The starting design is an antibody Fv that has no well-defined predicted position on its target, a DUF4224 domain-containing protein from Oxalobacteraceae. Every structure and binding outcome here is computed, not measured. Residues are numbered sequentially along each chain.

Target: MSATFLEQTEIYELTGRKLKSLQVAALKNMGIPFFINAIGRPVVLRKTIEGRATAAPPEKTPWVPPGLRAK

Starting design: VH: QVQLVQSGAEVKKPGASVKVSCKASGYTFIERRFHWVRQAPGQGLEWMGTIYPRFNITNYAQKFQGRVSMTRDTSTSTVYMELSSLRYEDTAVYYCARTGELYLGDDPDDYTLTIAYWGQGTLVTVSS VL: QSVLTQPASVSGSPGQSITISCTGTSSDIDEDGDISWYQQHPGKAPKLMIYEVSNRPSGVSSRFSGSKSGNTASLTISGLQAEDEADYYCFSEAGFGIYVFGGGTKLTVL

The two are predicted to dock like this:
């Protein structure tokens, strides 16, 4: 049911930018994997983001995917 | 109605750490990105970093890399900013803030990504 | 590296118009034109006055307007009133998801 790729709203909030070149720069700086589509927009797989331990700067907790941690 | 309510004032010694909390209400917590901004007495506003709660993704100003940690707790709708190795010049009011929304569009691209909602601020005083 | 330069102070009389400038030191700051303006009264949190160069949020007086020309954004306040006396900050992205405030401008109403 979840979309395969992040929605544009999610990319906007994730990067804080509307301009595609600045979104790409932000994703590179964050170390977030992405693809570039034919019109130059970044495309981020939802599974990749949700399936990995994406953390704020260092936590002492064991390495746990975000989806397994809370609920 | 969006509200951001921060923890109370703190007094710390040099070398200590401080953790400021910001409890959000009036919207779906994980959907919007937060900023942390500080203001030393008599000085301007200084941007510190962001956190996007949905994916727990952070981005910090270079000045604070290695000293700042921004975290969140989705069960309490709360974001945190922790600043370590405190110095006298870290004495400031610390604000949490959230990105805004637009009333004009039914298109997600119409809302503003700039800071629109501010907490009341938390005074952190570093003294011996 | 990236800096938003504002005058330290401006002043005007009630009823006049004044303009506060905000000049980027790098074209990257002004590339997409995404400048915001904040008003701050003493002891209070800042308030968003203008976003995306020229847009007013709901509840902000039409006396406040924003514009941009080249690397300079401007906040104009018409019909100056005593309560407009405050500090004003511009705010923009400084590259790679990093943000910066201008140094601030103290507006005095004489």
């Amino acid at each position: 049911m979840s979309a395969t790729f992040l929605e544009q709203t999610e990319i906007y909030e994730l990067t804080g930018r509307k301009l595609k070149s600045l979104q790409v720069a932000a994703l590179k700086n964050m170390g977030i994997p992405f693809f570039i589509n034919a019109i130059g927009r970044p495309v981020v797989l939802r599974k990749t983001i949700e399936g990995r331990a994406t953390a704020a700067p260092p936590e002492k907790t064991p390495w746990v995917p975000p989806g397994l941690r809370a609920k | 109605q969006v509200q951001l309510v921060q923890s109370g004032a703190e007094v710390k010694k040099p070398g200590a750490s401080v953790k400021v909390s910001c409890k959000a209400s009036g919207y779906t917590f994980i959907e919007r990105r937060f900023h942390w901004v500080r203001q030393a007495p008599g000085q301007g506003l200084e941007w510190m970093g962001t956190i996007y709660p949905r994916f727990n993704i952070t981005n910090y100003a270079q000045k604070f890399q290695g000293r700042v940690s921004m975290t969140r707790d989705t069960s309490t709708s709360t974001v945190y900013m922790e600043l370590s190795s405190l110095r006298y010049e870290d004495t400031a009011v610390y604000y949490c803030a959230r990105t805004g929304e637009l009333y004009l569009g039914d298109d997600p691209d119409d809302y503003t990504l700039t800071i629109a909602y501010w907490g009341q601020g938390t005074l952190v005083t570093v003294s011996s | 590296q990236s800096v938003l330069t504002q005058p330290a102070s401006v002043s005007g009389s009630p009823g006049q118009s004044i303009t506060i400038s905000c000049t980027g030191t790098s074209s990257d700051i002004d590339e997409d034109g995404d400048i915001s303006w904040y008003q701050q009264h003493p002891g209070k949190a800042p308030k968003l006055m203008i976003y995306e160069v020229s847009n007013r949020p709901s509840g902000v007086s039409s006396r406040f307007s924003g514009s941009k020309s080249g690397n300079t954004a401007s906040l104009t306040i018409s019909g100056l009133q005593a309560e407009d006396e405050a500090d004003y900050y511009c705010f923009s992205e400084a590259g790679f998801g990093i943000y910066v405030f201008g140094g601030g401008t103290k507006l005095t109403v004489l």

The first design combines heavy-chain T99V with light-chain F96W, G97Y and Y99N, all in the CDR3 loops, where no contacts can yet be assigned. Relative to the start, it is predicted to bind about the same. Larger aromatic side chains do not settle the pose, and the start remains the parent sequence.

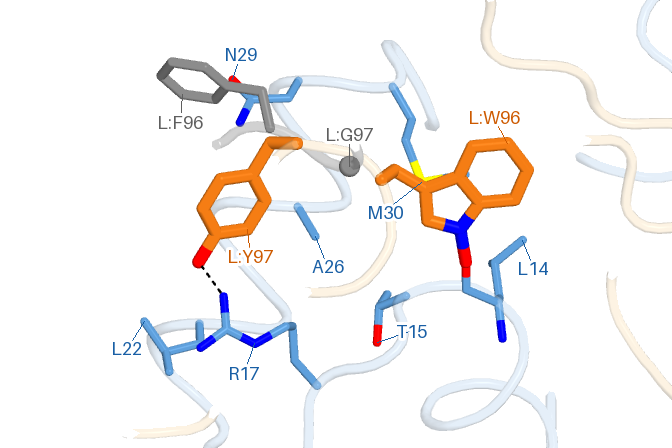
Light-chain F96W and G97Y near target L14, R17 and A26, with old side chains gray, new ones orange and target residues blue. Here and below, any dashes link polar atoms that lie close in one sampled model; a bond that most other predictions lack is treated as absent in the text.

Light-chain D30L and D32E replace two CDR-L1 aspartates, likewise without known contacts. Predicted binding improves. L30 finds no lasting partner, while E32 grazes target R17 and L22. Glutamate's longer reach may bring its negative charge toward the arginine, though either mutation could be responsible. Both enter the parent sequence.

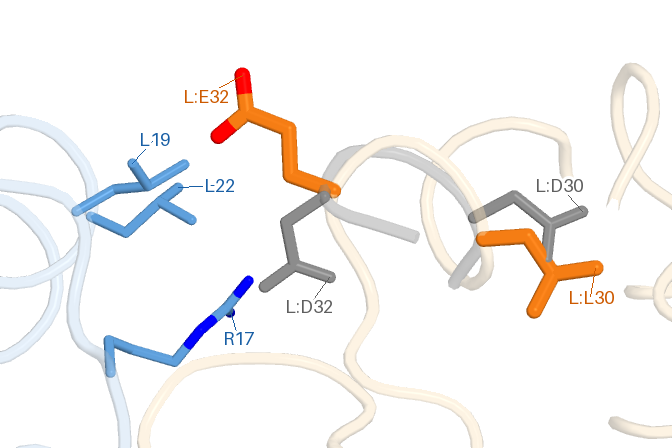
Light-chain D32E and D30L with target R17, L19 and L22.

Next come heavy-chain Y52N and light-chain I29V and E93K. Y52 rests against target E13 and L14, E93 forms a salt bridge with target R17, and I29 has no regular contact. This binder is predicted to bind far more weakly than the parent sequence. No reliable pose remains, plausibly because an aromatic surface is lost and a positive charge now faces arginine.

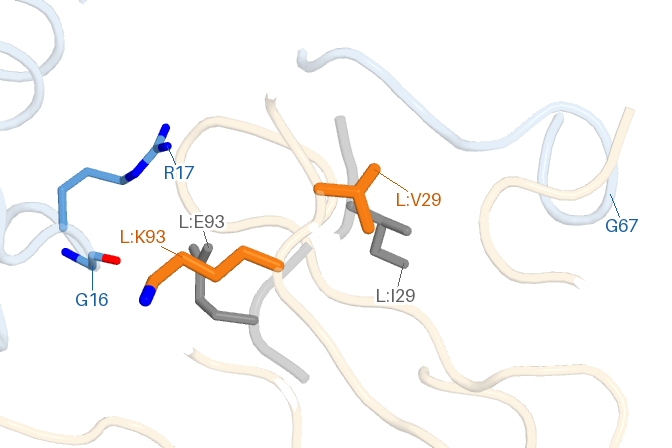
Light-chain E93K and I29V with target G16, R17 and G67.

Another design carries heavy-chain F55I, N56L and Y111I with light-chain I98A. F55 lies against target L6, I49 and E50, and N56 brushes target A53. Y111 covers target T9, Y12 and E13 and hydrogen-bonds to E13 and K18, while I98 has no steady partner. Relative to the parent sequence, it is predicted to bind worse. The pose becomes uncertain, perhaps because branched isoleucines cannot replace flat rings.

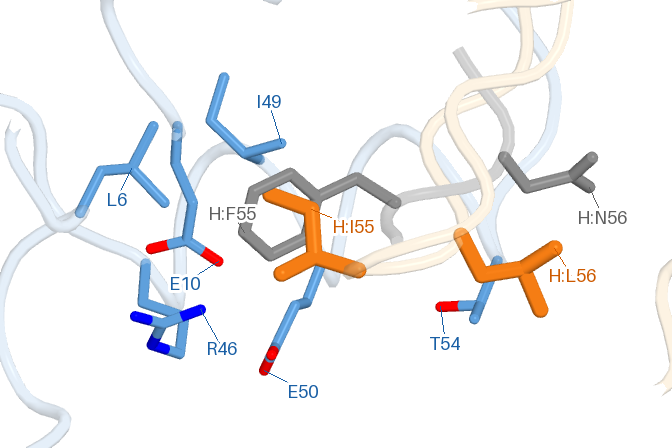
Heavy-chain F55I and N56L with target L6, I49 and E50.

Heavy-chain T58I changes a CDR-H2 residue without steady contact, and light-chain G97N a glycine just touching target T15. Modelled binding improves. The pose shifts, and N97 hydrogen-bonds to the backbone of target L14, while I58 stays unengaged. An amide suits exposed backbone at a helix end, making N97 the likelier contributor. Both mutations are kept.

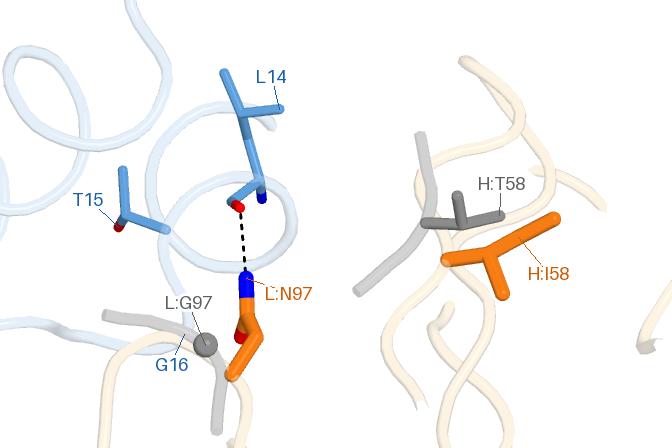
Light-chain G97N and heavy-chain T58I with target L14, T15 and G16.

Now take heavy-chain R32N, R33K and I57M with light-chain G33D. In CDR-H1, R32 pairs with target E13, and R33 hydrogen-bonds to the backbone of target E13 and L14. I57 leans on L14, and G33 skims target R17. The computed binding is much weaker than the parent sequence's. The pose is no longer dependable. Lysine keeps arginine's charge but lacks its broad hydrogen-bonding head, one possible cause among these changes.

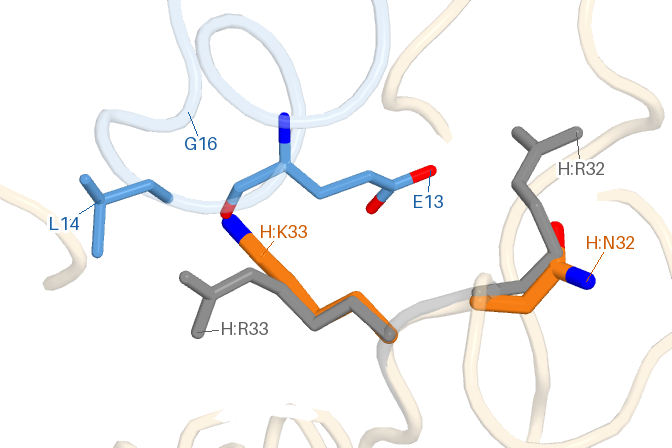
Heavy-chain R33K and R32N, overlaid on the parent pose, with target E13, L14 and G16.

Heavy-chain R33S and light-chain F96R and N97D alter both residues bonded to the target L14 backbone, plus a phenylalanine lying on target A25, A26 and N29. This combination is expected to bind far worse than the parent sequence. It has no trustworthy pose. Serine is short, and aspartate lacks asparagine's donor group, so both may abandon the target backbone.

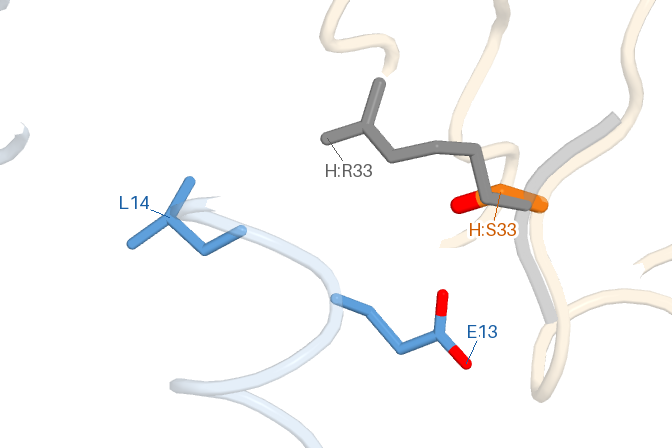
Heavy-chain R33S, overlaid on the parent pose, with target E13 and L14.

The next design joins heavy-chain I57N and E101L to light-chain G95A and F96N. I57 touches target L14 and F96 the patch around target A26, while E101 and G95 have no steady contacts. Predicted binding improves. N96 hydrogen-bonds to target R17 and still touches A26, and N57 stays against L14. L101 and A95 graze target T9 and R17, respectively.

As the pose shifts, heavy-chain T112 and L113 gain hydrogen bonds to target Y12, and F55 reaches target E10. Heavy-chain R33 loses its bond to L14, and Y111 leaves E13. The gain may reflect this reseating as much as any single mutation. All four are carried forward.

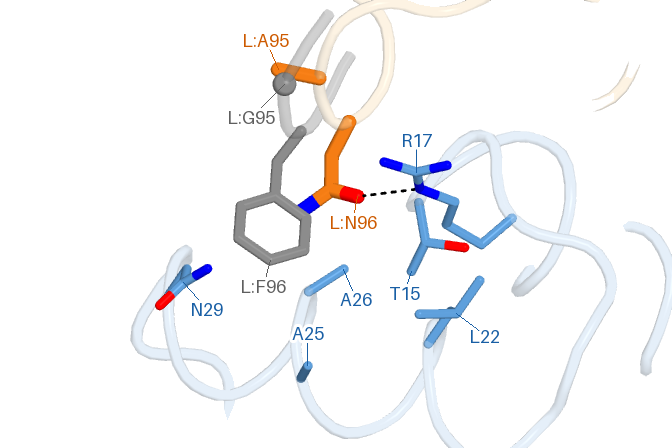
Light-chain F96N and G95A with target R17, A26 and N29.

Consider heavy-chain R32L, R33L and D110S with light-chain N97D. R32 now only brushes target E13, R33 and N97 bond to the target backbone there, and D110 forms a salt bridge with target K18. This binder is expected to bind much more weakly than the parent sequence. Its pose is unresolved, probably because leucine cannot supply side-chain hydrogen bonds and serine cannot balance lysine's charge.

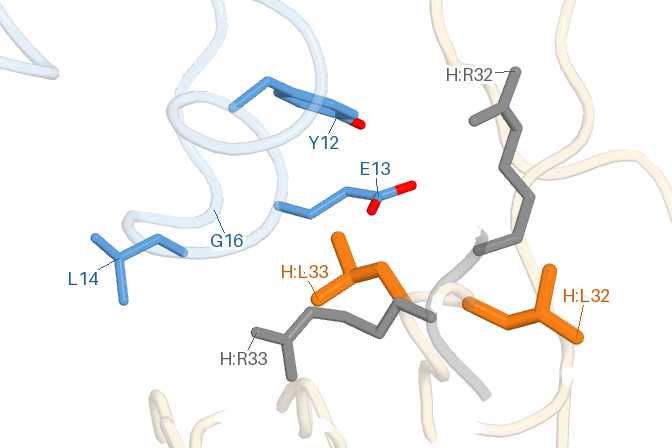
Heavy-chain R33L and R32L with target Y12, E13 and L14.

Heavy-chain R32N, F55L and L113F come with light-chain Y99M. F55 contacts target L6, E10 and I49, and L113 fits against target Y12 and E13. R32 and Y99 lightly touch target E13 and G16, respectively. Relative to the parent sequence, the design is predicted to bind far worse. No clear pose emerges. The swaps at 55 and 113 remain hydrophobic, so shape may matter there.

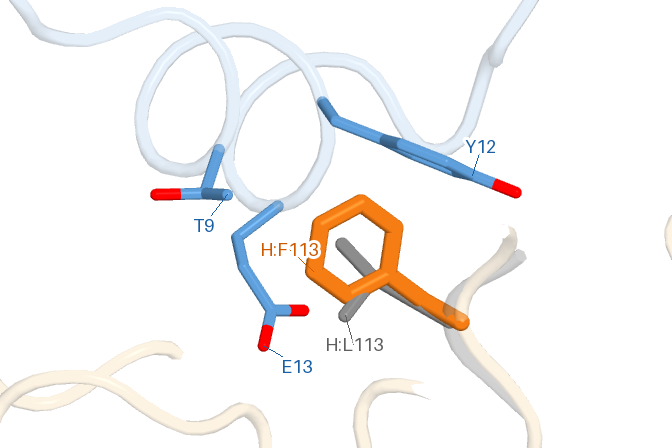
Heavy-chain L113F, overlaid on the parent pose, with target T9, Y12 and E13.

Heavy-chain R54K, T99R and Y111F change a salt-bridge partner of target E10, a hydrogen-bond partner of target E13, and a ring on target T9 and Y12. Computed binding worsens sharply. Yet K54 keeps the bridge, R99 forms one with E13, and F111 still touches T9, though not Y12. Heavy-chain E31 approaches the like-charged E10, and light-chain E93 leaves target G16 as E32 reaches target L19. These contacts do not fully explain the drop, but a bulky arginine at 99 may disturb the fit.

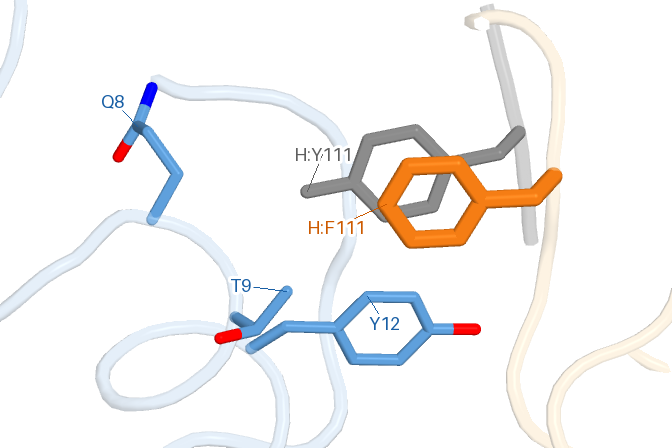
Heavy-chain Y111F with target Q8, T9 and Y12.

Heavy-chain Y52R replaces the ring spanning target E10, E13 and L14, and light-chain E93P the glutamate against target G16 and R17. The predicted binding is far weaker than the parent sequence's. The pose loses definition. Arginine might seem suited to the glutamates, but this design again gives up both the aromatic surface and the R17 salt bridge.

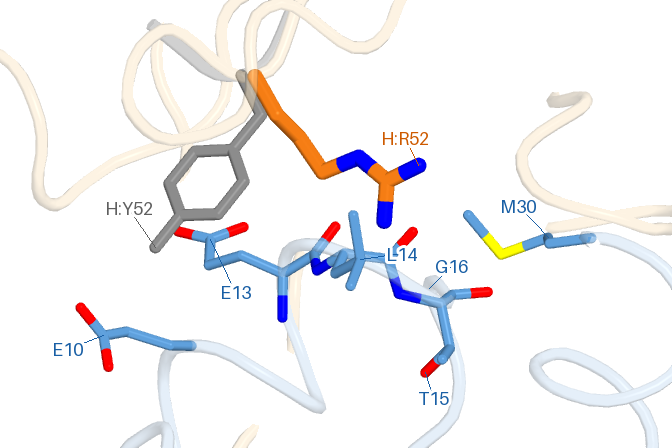
Heavy-chain Y52R, overlaid on the parent pose, with target E10, E13 and L14.

Heavy-chain Y111F, on target T9 and Y12, is next combined with light-chain D34L and A94V, at positions without steady contacts. This design is predicted to bind better than the parent sequence. In a shifted pose, F111 covers target Q8, T9 and Y12 and makes a backbone hydrogen bond to target K18. L34 lies against K18, presumably along its hydrocarbon stem, and V94 stays unengaged.

Light-chain E32 gains a salt bridge with target R17, and heavy-chain T99 settles against target E13, although T112 loses its bond to Y12. All three mutations are kept. Since Y111F is tolerated here, R54K or T99R more likely caused the earlier drop.

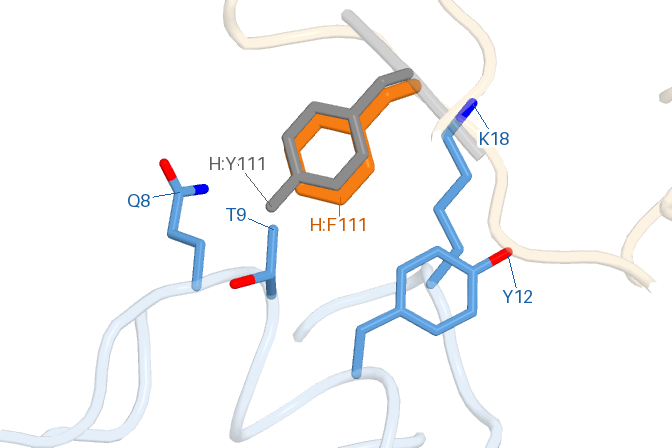
Heavy-chain Y111F with target Q8, T9, Y12 and K18.

Light-chain E32W, E93Q and Y99N replace both glutamates paired with target R17 and a tyrosine grazing target G16. E32 also bonds to the backbone of target K18 and L19. Modelled binding falls steeply. The pose moves, W32 touches only target L22 and P65, and Q93 and N99 find no regular partner. Light-chain N96 lets go of R17 and A26 as well. Neutral side chains apparently cannot hold this basic loop.

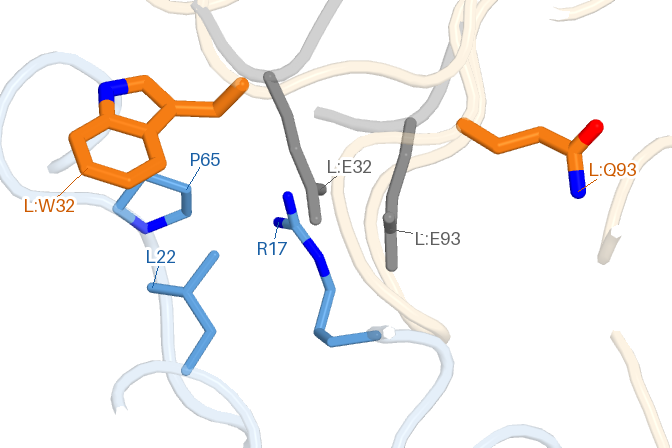
Light-chain E32W and E93Q with target R17, L22 and P65.

Heavy-chain Y52P and L113F are tested with light-chain Y99S. Y52 sits on target E13 and L14, L113 on target T9, Y12 and E13, and Y99 beside target G16. This binder is predicted to bind far more weakly than the parent sequence. No convincing pose survives. Proline may distort CDR-H2, and phenylalanine may crowd the target helix.

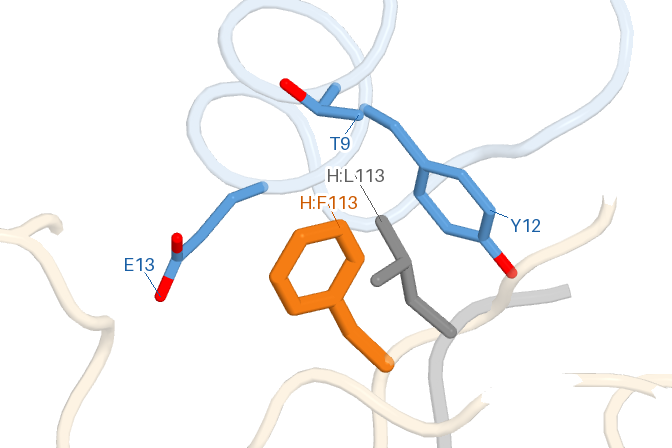
Heavy-chain L113F with target T9, Y12 and E13.

The best design overall carries heavy-chain I57N, T58I, E101L and Y111F, and light-chain D30L, D32E, D34L, A94V, G95A, F96N and G97N. It is predicted to bind far better than the start, with a well-defined interface.

Final design: VH: QVQLVQSGAEVKKPGASVKVSCKASGYTFIERRFHWVRQAPGQGLEWMGTIYPRFNNINYAQKFQGRVSMTRDTSTSTVYMELSSLRYEDTAVYYCARTGLLYLGDDPDDFTLTIAYWGQGTLVTVSS VL: QSVLTQPASVSGSPGQSITISCTGTSSDILEEGLISWYQQHPGKAPKLMIYEVSNRPSGVSSRFSGSKSGNTASLTISGLQAEDEADYYCFSEVANNIYVFGGGTKLTVL

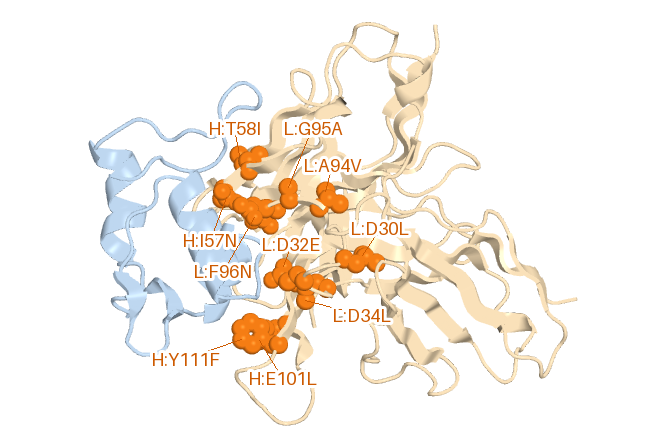
The final complex, with the target pale blue, the binder pale orange and side chains that differ from the start as orange spheres.

The predictions favor acidic side chains around the target's basic loop: light-chain E32 and E93 for R17, and heavy-chain D110 and light-chain E52 for K18. Light-chain N96 adds a hydrogen bond to R17, and L34 a nonpolar surface for K18. On the target's acidic helix, they favor heavy-chain R54 at E10 and a small polar T99 at E13, with heavy-chain R33 and light-chain N97 as donors to the backbone around E13 and L14.

Packing is best served by heavy-chain aromatics, with Y52 on target E13 and L14, F55 on target L6 and I49, and F111 on target Q8 to Y12, alongside leucine at 113. Because mutations came in groups, each preference is an inference. The models argue against neutralizing or reversing the charges facing R17, removing those rings or backbone donors, and enlarging heavy-chain 99 or 113.